Side-chain edits in a helical minibinder against a putative acetyltransferase

The starting design was a 67-residue minibinder that laid two helices against a putative acetyltransferase from Chishuiella changwenlii. All structures and binding outcomes described here came from computational prediction, and none was measured experimentally.

Target sequence: MINIRTDFTIRESTHKDIKIMVDIWYKASVISHDFIPLAYWQENIEAMETIYLPSSENYVIIKSGEIIGFVALINQYLASIFISPENQRMGVGKELMKFVKSIRNNLELKVYCKNEPTVQFYKSQGFSIIDNSIDDSTGEKEYVMQWIINN

Starting binder sequence: NKKLYKRLESLKKFLQELRKIVRKEIKRAKKSKNYDKEFYQKLEKILKILNTMIWAVQVAMIRLKNQ

Predicted starting complex, target first:
């Protein structure tokens, strides 16, 4: 009998993981948000490292001993979900979402309207658009999306 | 706690308006021919403080809504 398993593992982050998570966030963000100036992402590296990630509940996904993605939560708010560019379209995002849904009964998030691939990903994961807003920092329009268990 | 959420929302909007002003002044300082490094550095410090305050208010609002 041959056991074929994914080699993904998910664990809570440690302080040592923060710099790796910031790197993934930066690289993925510049690729997926070409409608936002590069300077915005560069200017927010320090805040991600010293304010945002240290103050959230974070989980990393690991393949072959390497962190390849992460999720950041504040209660039911999904503040961040990012996969390294080299590991996208391999089901990593779906696996992270499956984990988050296993520890939450509902989730809320914001996503830039112009980030169409990510909007479609959330829809495929059972999220619905419940509101619109404007991101004060970038001036870009966002959807507010929600997932509720058994809905 | 609906009253507290509304007060925090008002505070967040106020801080965001201050952040817009500070961002404008940073842009103006960068374009000045007589670039004042110390003034620019003070503005960047103020922006960092405002980002921290806005984030703290946002976190508090999220926790009130989901509690």
């Amino acid at each position: 009998m041959i056991n074929i398993r994914t080699d993904f593992t998910i664990r809570e982050s440690t302080h040592k993981d923060i710099k790796i998570m910031v790197d993934i966030w930066y690289k993925a963000s510049v690729i997926s948000h070409d409608f936002i100036p590069l300077a915005y992402w560069q200017e927010n590296i320090e805040a991600m490292e010293t304010i945002y990630l240290p103050s959230s509940e974070n989980y990393v996904i690991i393949k072959s001993g390497e962190i390849i993605g992460f999720v950041a939560l504040i209660n039911q708010y999904l503040a961040s979900i990012f996969i390294s560019p080299e590991n996208q379209r391999m089901g990593v995002g779906k696996e992270l979402m499956k984990f988050v849904k296993s520890i939450r009964n509902n989730l809320e998030l914001k996503v830039y309207c112009k980030n169409e691939p990510t909007v479609q990903f959330y829809k495929s994961q059972g999220f619905s658009i419940i509101d619109n807003s404007i991101d004060d920092s970038t001036g870009e329009k966002e959807y507010v999306m929600q997932w509720i268990i058994n809905n | 706690n609906k009253k507290l959420y509304k007060r925090l929302e008002s505070l967040k909007k106020f801080l965001q308006e201050l952040r817009k002003i500070v961002r404008k002044e940073i842009k103006r300082a960068k374009k000045s021919k007589n670039y004042d490094k110390e003034f620019y550095q003070k503005l960047e410090k103020i922006l960092k403080i405002l980002n921290t305050m806005i984030w703290a208010v946002q976190v508090a609002m999220i926790r009130l809504k989901n509690q």

On the binder's second helix, W55, V59 and I62 covered the target's I51, Y52, I74 and Y77, flanked by salt bridges from K48 to target E46 and from K65 to target E108. The first helix met the target's D136–S137 loop through Q16, R19 and K20. Each variant was compared with the parent sequence, meaning the best design up to that point. Edited positions always belong to the binder.

The first variant combined R19K and K65R, at residues that had formed salt bridges with target D136 and E108, respectively. Predicted affinity fell, and the binder could not be placed reliably. Both charges were conserved, so side-chain geometry may have mattered.

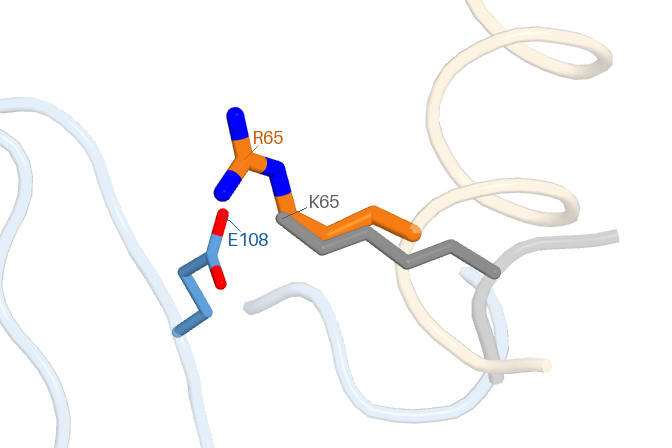
K65R beside target E108, with the old side chain gray, the new one orange and target residues blue. These views use one predicted model apiece and draw its polar contacts as dashes; only those that persist from model to model count as bonds in the text.

K30A, K48P and Q67I replaced a lysine with no steady contact, the partner of target E46, and a glutamine that grazed target N75. Predicted affinity held level. P48 only brushed E46, suggesting that this salt bridge was dispensable.

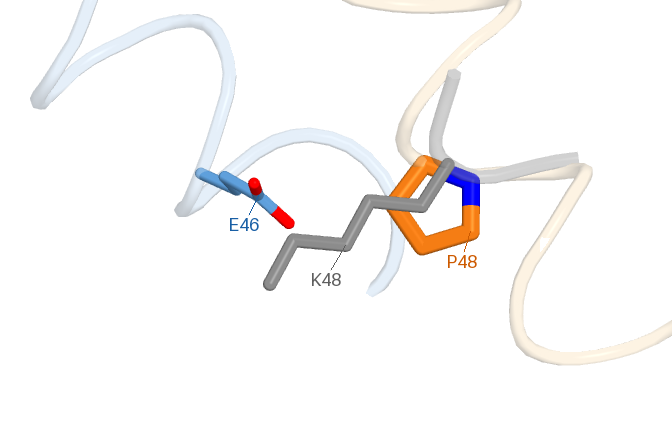
K48P near target E46, with the old binder overlaid on the new pose.

K20Y, W55Y and K65N altered the bridges to target D136 and E108, along with the tryptophan that packed against target I51, Y52 and I74 and hydrogen-bonded to S55. The edits were predicted to destabilize the complex severely, and no dependable pose emerged. Losing two positive charges beside acidic residues was a plausible cause, as was the change in ring shape.

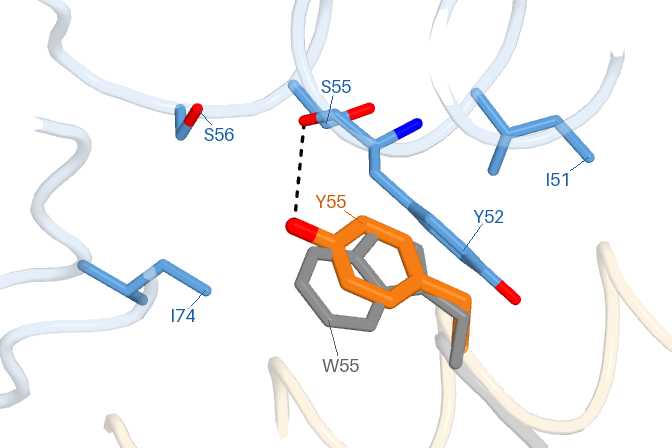
W55Y with target I51, Y52, S55, S56 and I74.

T52I, W55F and I62L changed a threonine that skimmed target I51, the same tryptophan, and the isoleucine resting on target I74 and Y77. Predicted affinity was essentially unchanged. Binder I52 now met target E46, A47 and I51, F55 moved to N44 and A47, and L62 kept both partners. New packing may have offset the lost tryptophan contacts.

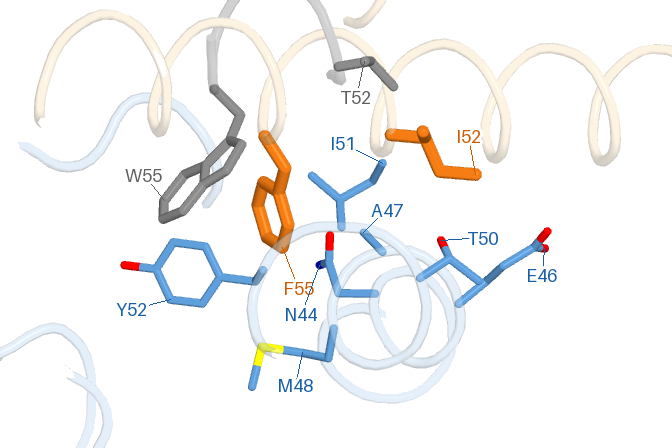
W55F and T52I with target N44, A47, I51 and nearby residues.

Q16Y, R23Y and V59Q replaced residues that had lain against target D136, grazed S137 and packed against I74, respectively. Predicted affinity dropped sharply, leaving the binding position uncertain. A polar amide probably suited the nonpolar I74 poorly, although the tyrosines could also have contributed.

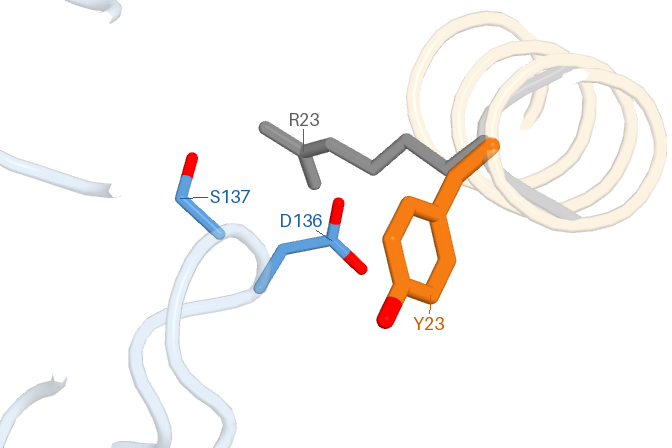
R23Y near target D136 and S137, with the variant overlaid on the earlier pose.

R23A and K30R, at positions with little or no contact, accompanied W55Y over target I51, Y52 and I74. This variant was predicted to destabilize the complex and had no reliable pose. With a second loss involving W55Y, the tyrosine became a suspect, perhaps because its hydroxyl fitted the nonpolar surface badly.

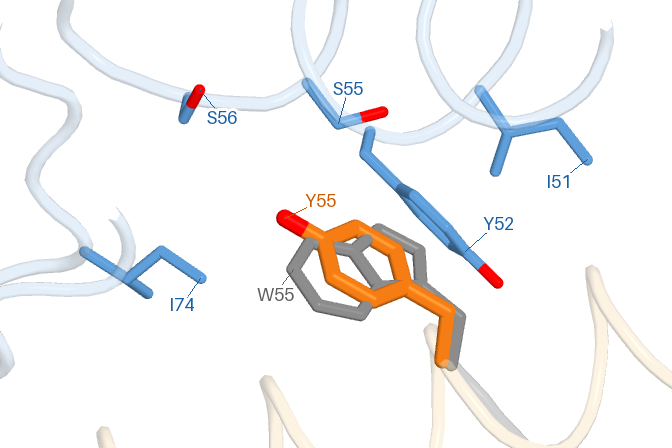
W55Y among target I51, Y52, S55, S56 and I74.

K48R, I62K and R63Y changed the partner of target E46, the isoleucine on target I74 and Y77, and an arginine lightly touching target S55, I74 and N75. A steep fall in predicted affinity followed, with no well-defined pose. Placing a charge on the hydrophobic patch was the likeliest explanation.

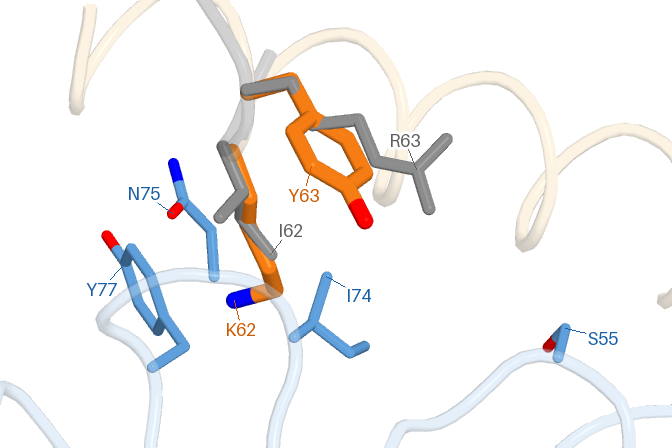
I62K and R63Y with target S55, I74, N75 and Y77.

K48E, I62L and K65T edited the same isoleucine and the lysines paired with target E46 and E108. Predicted affinity declined, and placement was again unreliable. Leucine had been tolerated earlier, which pointed toward the charges: binder E48 could repel E46, and threonine could not form a salt bridge.

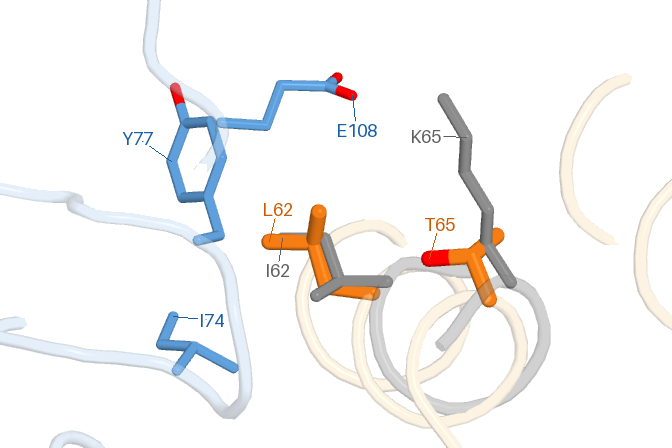
I62L and K65T with target I74, Y77 and E108.

R23N, I62L and K65R modified the slight contact with target S137, the packing on I74 and Y77, and the bridge to E108. Predicted affinity stayed about the same. The pose shifted and binder N23 had no steady partner, but L62 and R65 preserved their interactions. Arginine at 65 was thus acceptable in this setting.

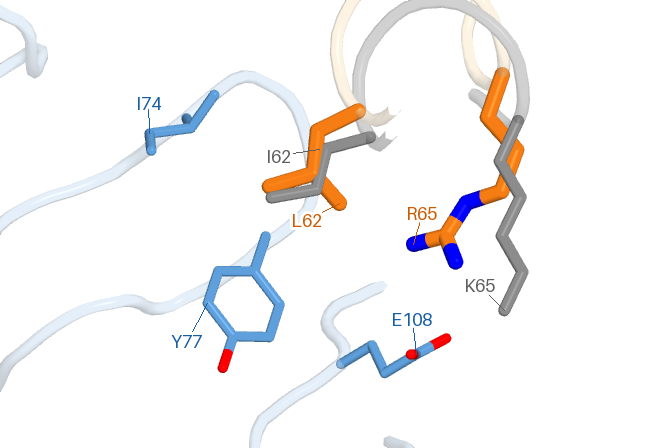
I62L and K65R beside target I74, Y77 and E108.

K30R, R63K and Q67D replaced an unengaged lysine and two residues that brushed target N75. The edits were predicted neither to stabilize nor to destabilize the complex appreciably. Binder R30 gained a salt bridge with target E43, K63 still grazed N75, and D67 made no lasting contact. An extra peripheral ion pair apparently offered little.

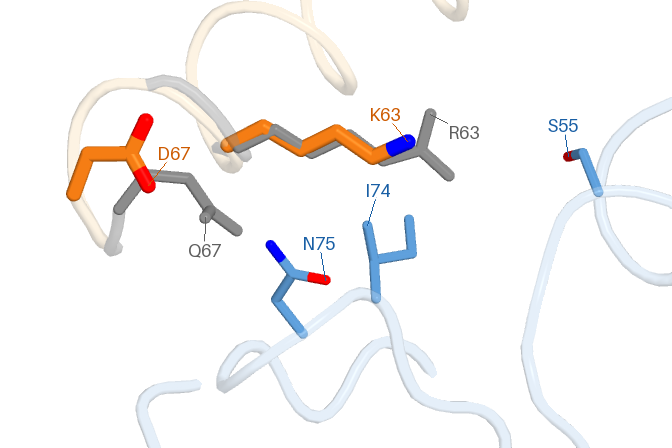
R63K and Q67D near target S55, I74 and N75.

T52V and W55M revisited the threonine at the edge of target I51 and the tryptophan over target I51, Y52 and I74. The pair was predicted to stabilize the complex and became the parent sequence. Binder V52 packed against target E46, A47 and I51, and M55 against A47, I51 and Y52. Binder R19 and R23 also gained contacts with target S137, and L47 with E43. Flexible methionine may have let the helix cover A47 while retaining Y52, a combination the earlier phenylalanine had missed, though neither edit was tested alone.

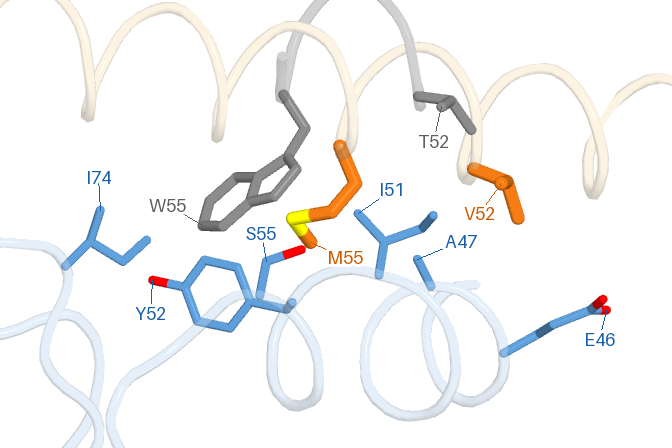
W55M and T52V with target A47, I51, Y52 and nearby residues.

V52I, M55F and V59A changed both new residues and the valine that now lay on target Y52 and I74. Predicted affinity fell markedly. In a shifted pose, binder I52 retained only target I51, F55 moved toward Y52, S55 and I74, and A59 scarcely reached I74. Binder R23 lost a salt bridge with target E43. Since I52 and F55 had been tolerated together before, the undersized alanine was probably the main liability.

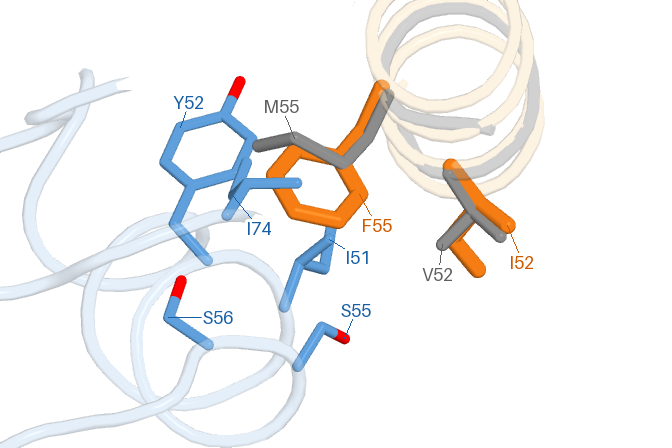
M55F and V52I with target I51, Y52, S55, S56 and I74, the old binder overlaid on the new pose.

R19K, E44K and Q58K replaced an arginine hydrogen-bonded to target S137 and two residues without steady contacts. Predicted affinity rose, and all three edits were carried forward. Binder K19 and K44 had no consistent partners, but K58 and Q16 hydrogen-bonded to S137, and K12 formed a salt bridge with target D136. Added positive charge may have suited this acidic surface. R19K had also appeared in the first variant, so it was not harmful in every context.

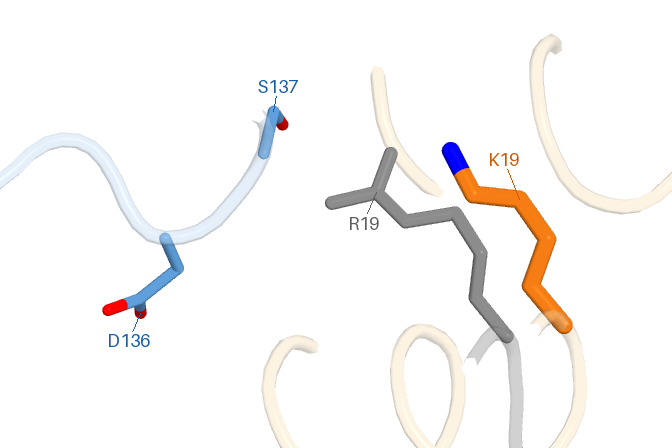
R19K near target D136 and S137.

Q16V, N51T and N66Q replaced hydrogen-bond partners of target S137 and the E43 backbone, plus an asparagine just touching target N75 and Y77. These edits were predicted to stabilize the complex further and entered the parent sequence. Binder V16 packed against target D136 and S137, and T51 against N44. Q66 lay along target N75 and Q76 and hydrogen-bonded to the Q76 backbone, plausibly owing to its extra reach. Binder K19 also gained a bridge to target E43, so the benefit could not be assigned to one contact.

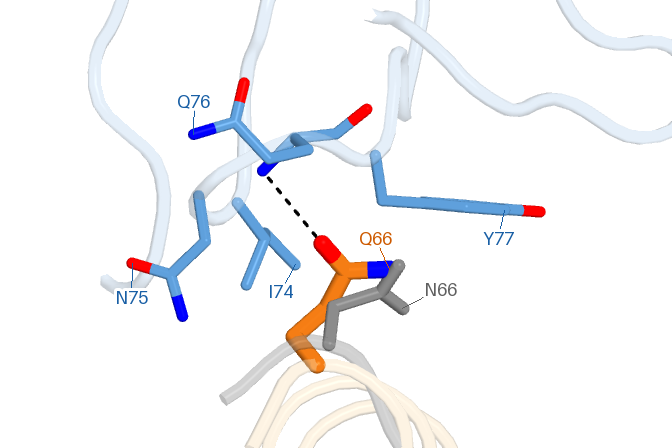
N66Q with target I74, N75, Q76 and Y77.

K19R, I62A and R63D altered that bridge to target E43, the packing on I74 and Y77, and a hydrogen bond to the S55 backbone. The variant was predicted to destabilize the complex strongly and lacked a trustworthy pose. Alanine probably left the hydrophobic patch uncovered, while aspartate brought negative charge toward an acidic target.

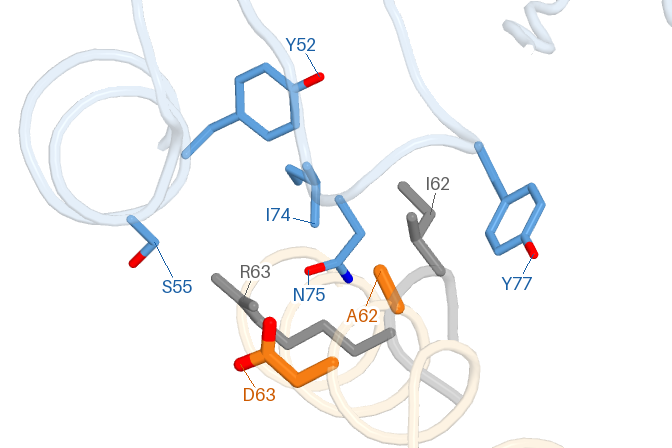
I62A and R63D with target Y52, S55, I74, N75 and Y77.

K20W and R63K changed a lysine that no longer had a steady partner and the arginine bonded to the target S55 backbone. Predicted affinity showed no clear change, and the parent sequence was retained. Binder W20 remained unengaged, while K63 packed against target I74, perhaps compensating for the hydrogen bond.

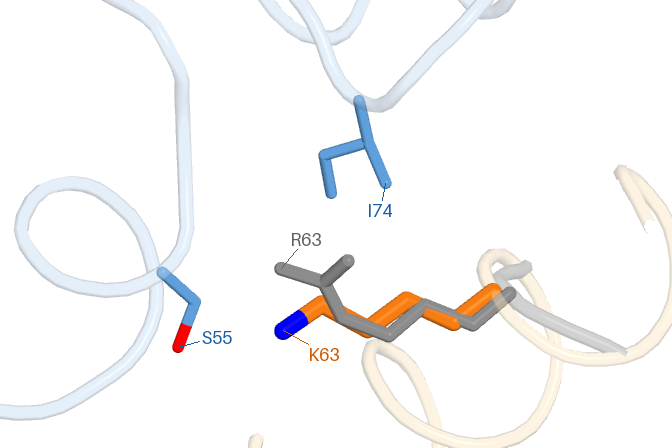
R63K beside target S55 and I74.

The best design overall carried Q16V, R19K, E44K, N51T, T52V, W55M, Q58K and N66Q. Its interface was modelled with confidence, and its predicted affinity was far above that of the starting design.

Final binder sequence: NKKLYKRLESLKKFLVELKKIVRKEIKRAKKSKNYDKEFYQKLKKILKILTVMIMAVKVAMIRLKQQ

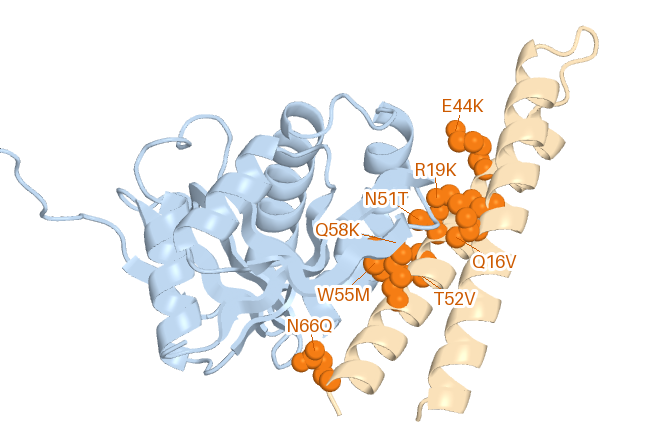
The final complex, with the target pale blue, the binder pale orange and side chains differing from the start as orange spheres.

The predictions favored a continuous nonpolar strip along the binder's second helix: valine at 52 and methionine at 55 over target A47, I51 and Y52, valine at 59 over Y52 and I74, and isoleucine or leucine at 62 over I74 and Y77. Around it they favored positive side chains facing target acids, with K12 at D136, K19 and R23 at E43, K58 at D135 and K65 at E108. Binder V16 on the D136–S137 loop, T51 at target N44 and Q66 at target Q76 completed the rim. The choices to avoid, all inferred from combined edits, were small, polar or charged residues at 59 and 62, tyrosine at 55, acids at 48 or 63, and loss of the positive charge at 65.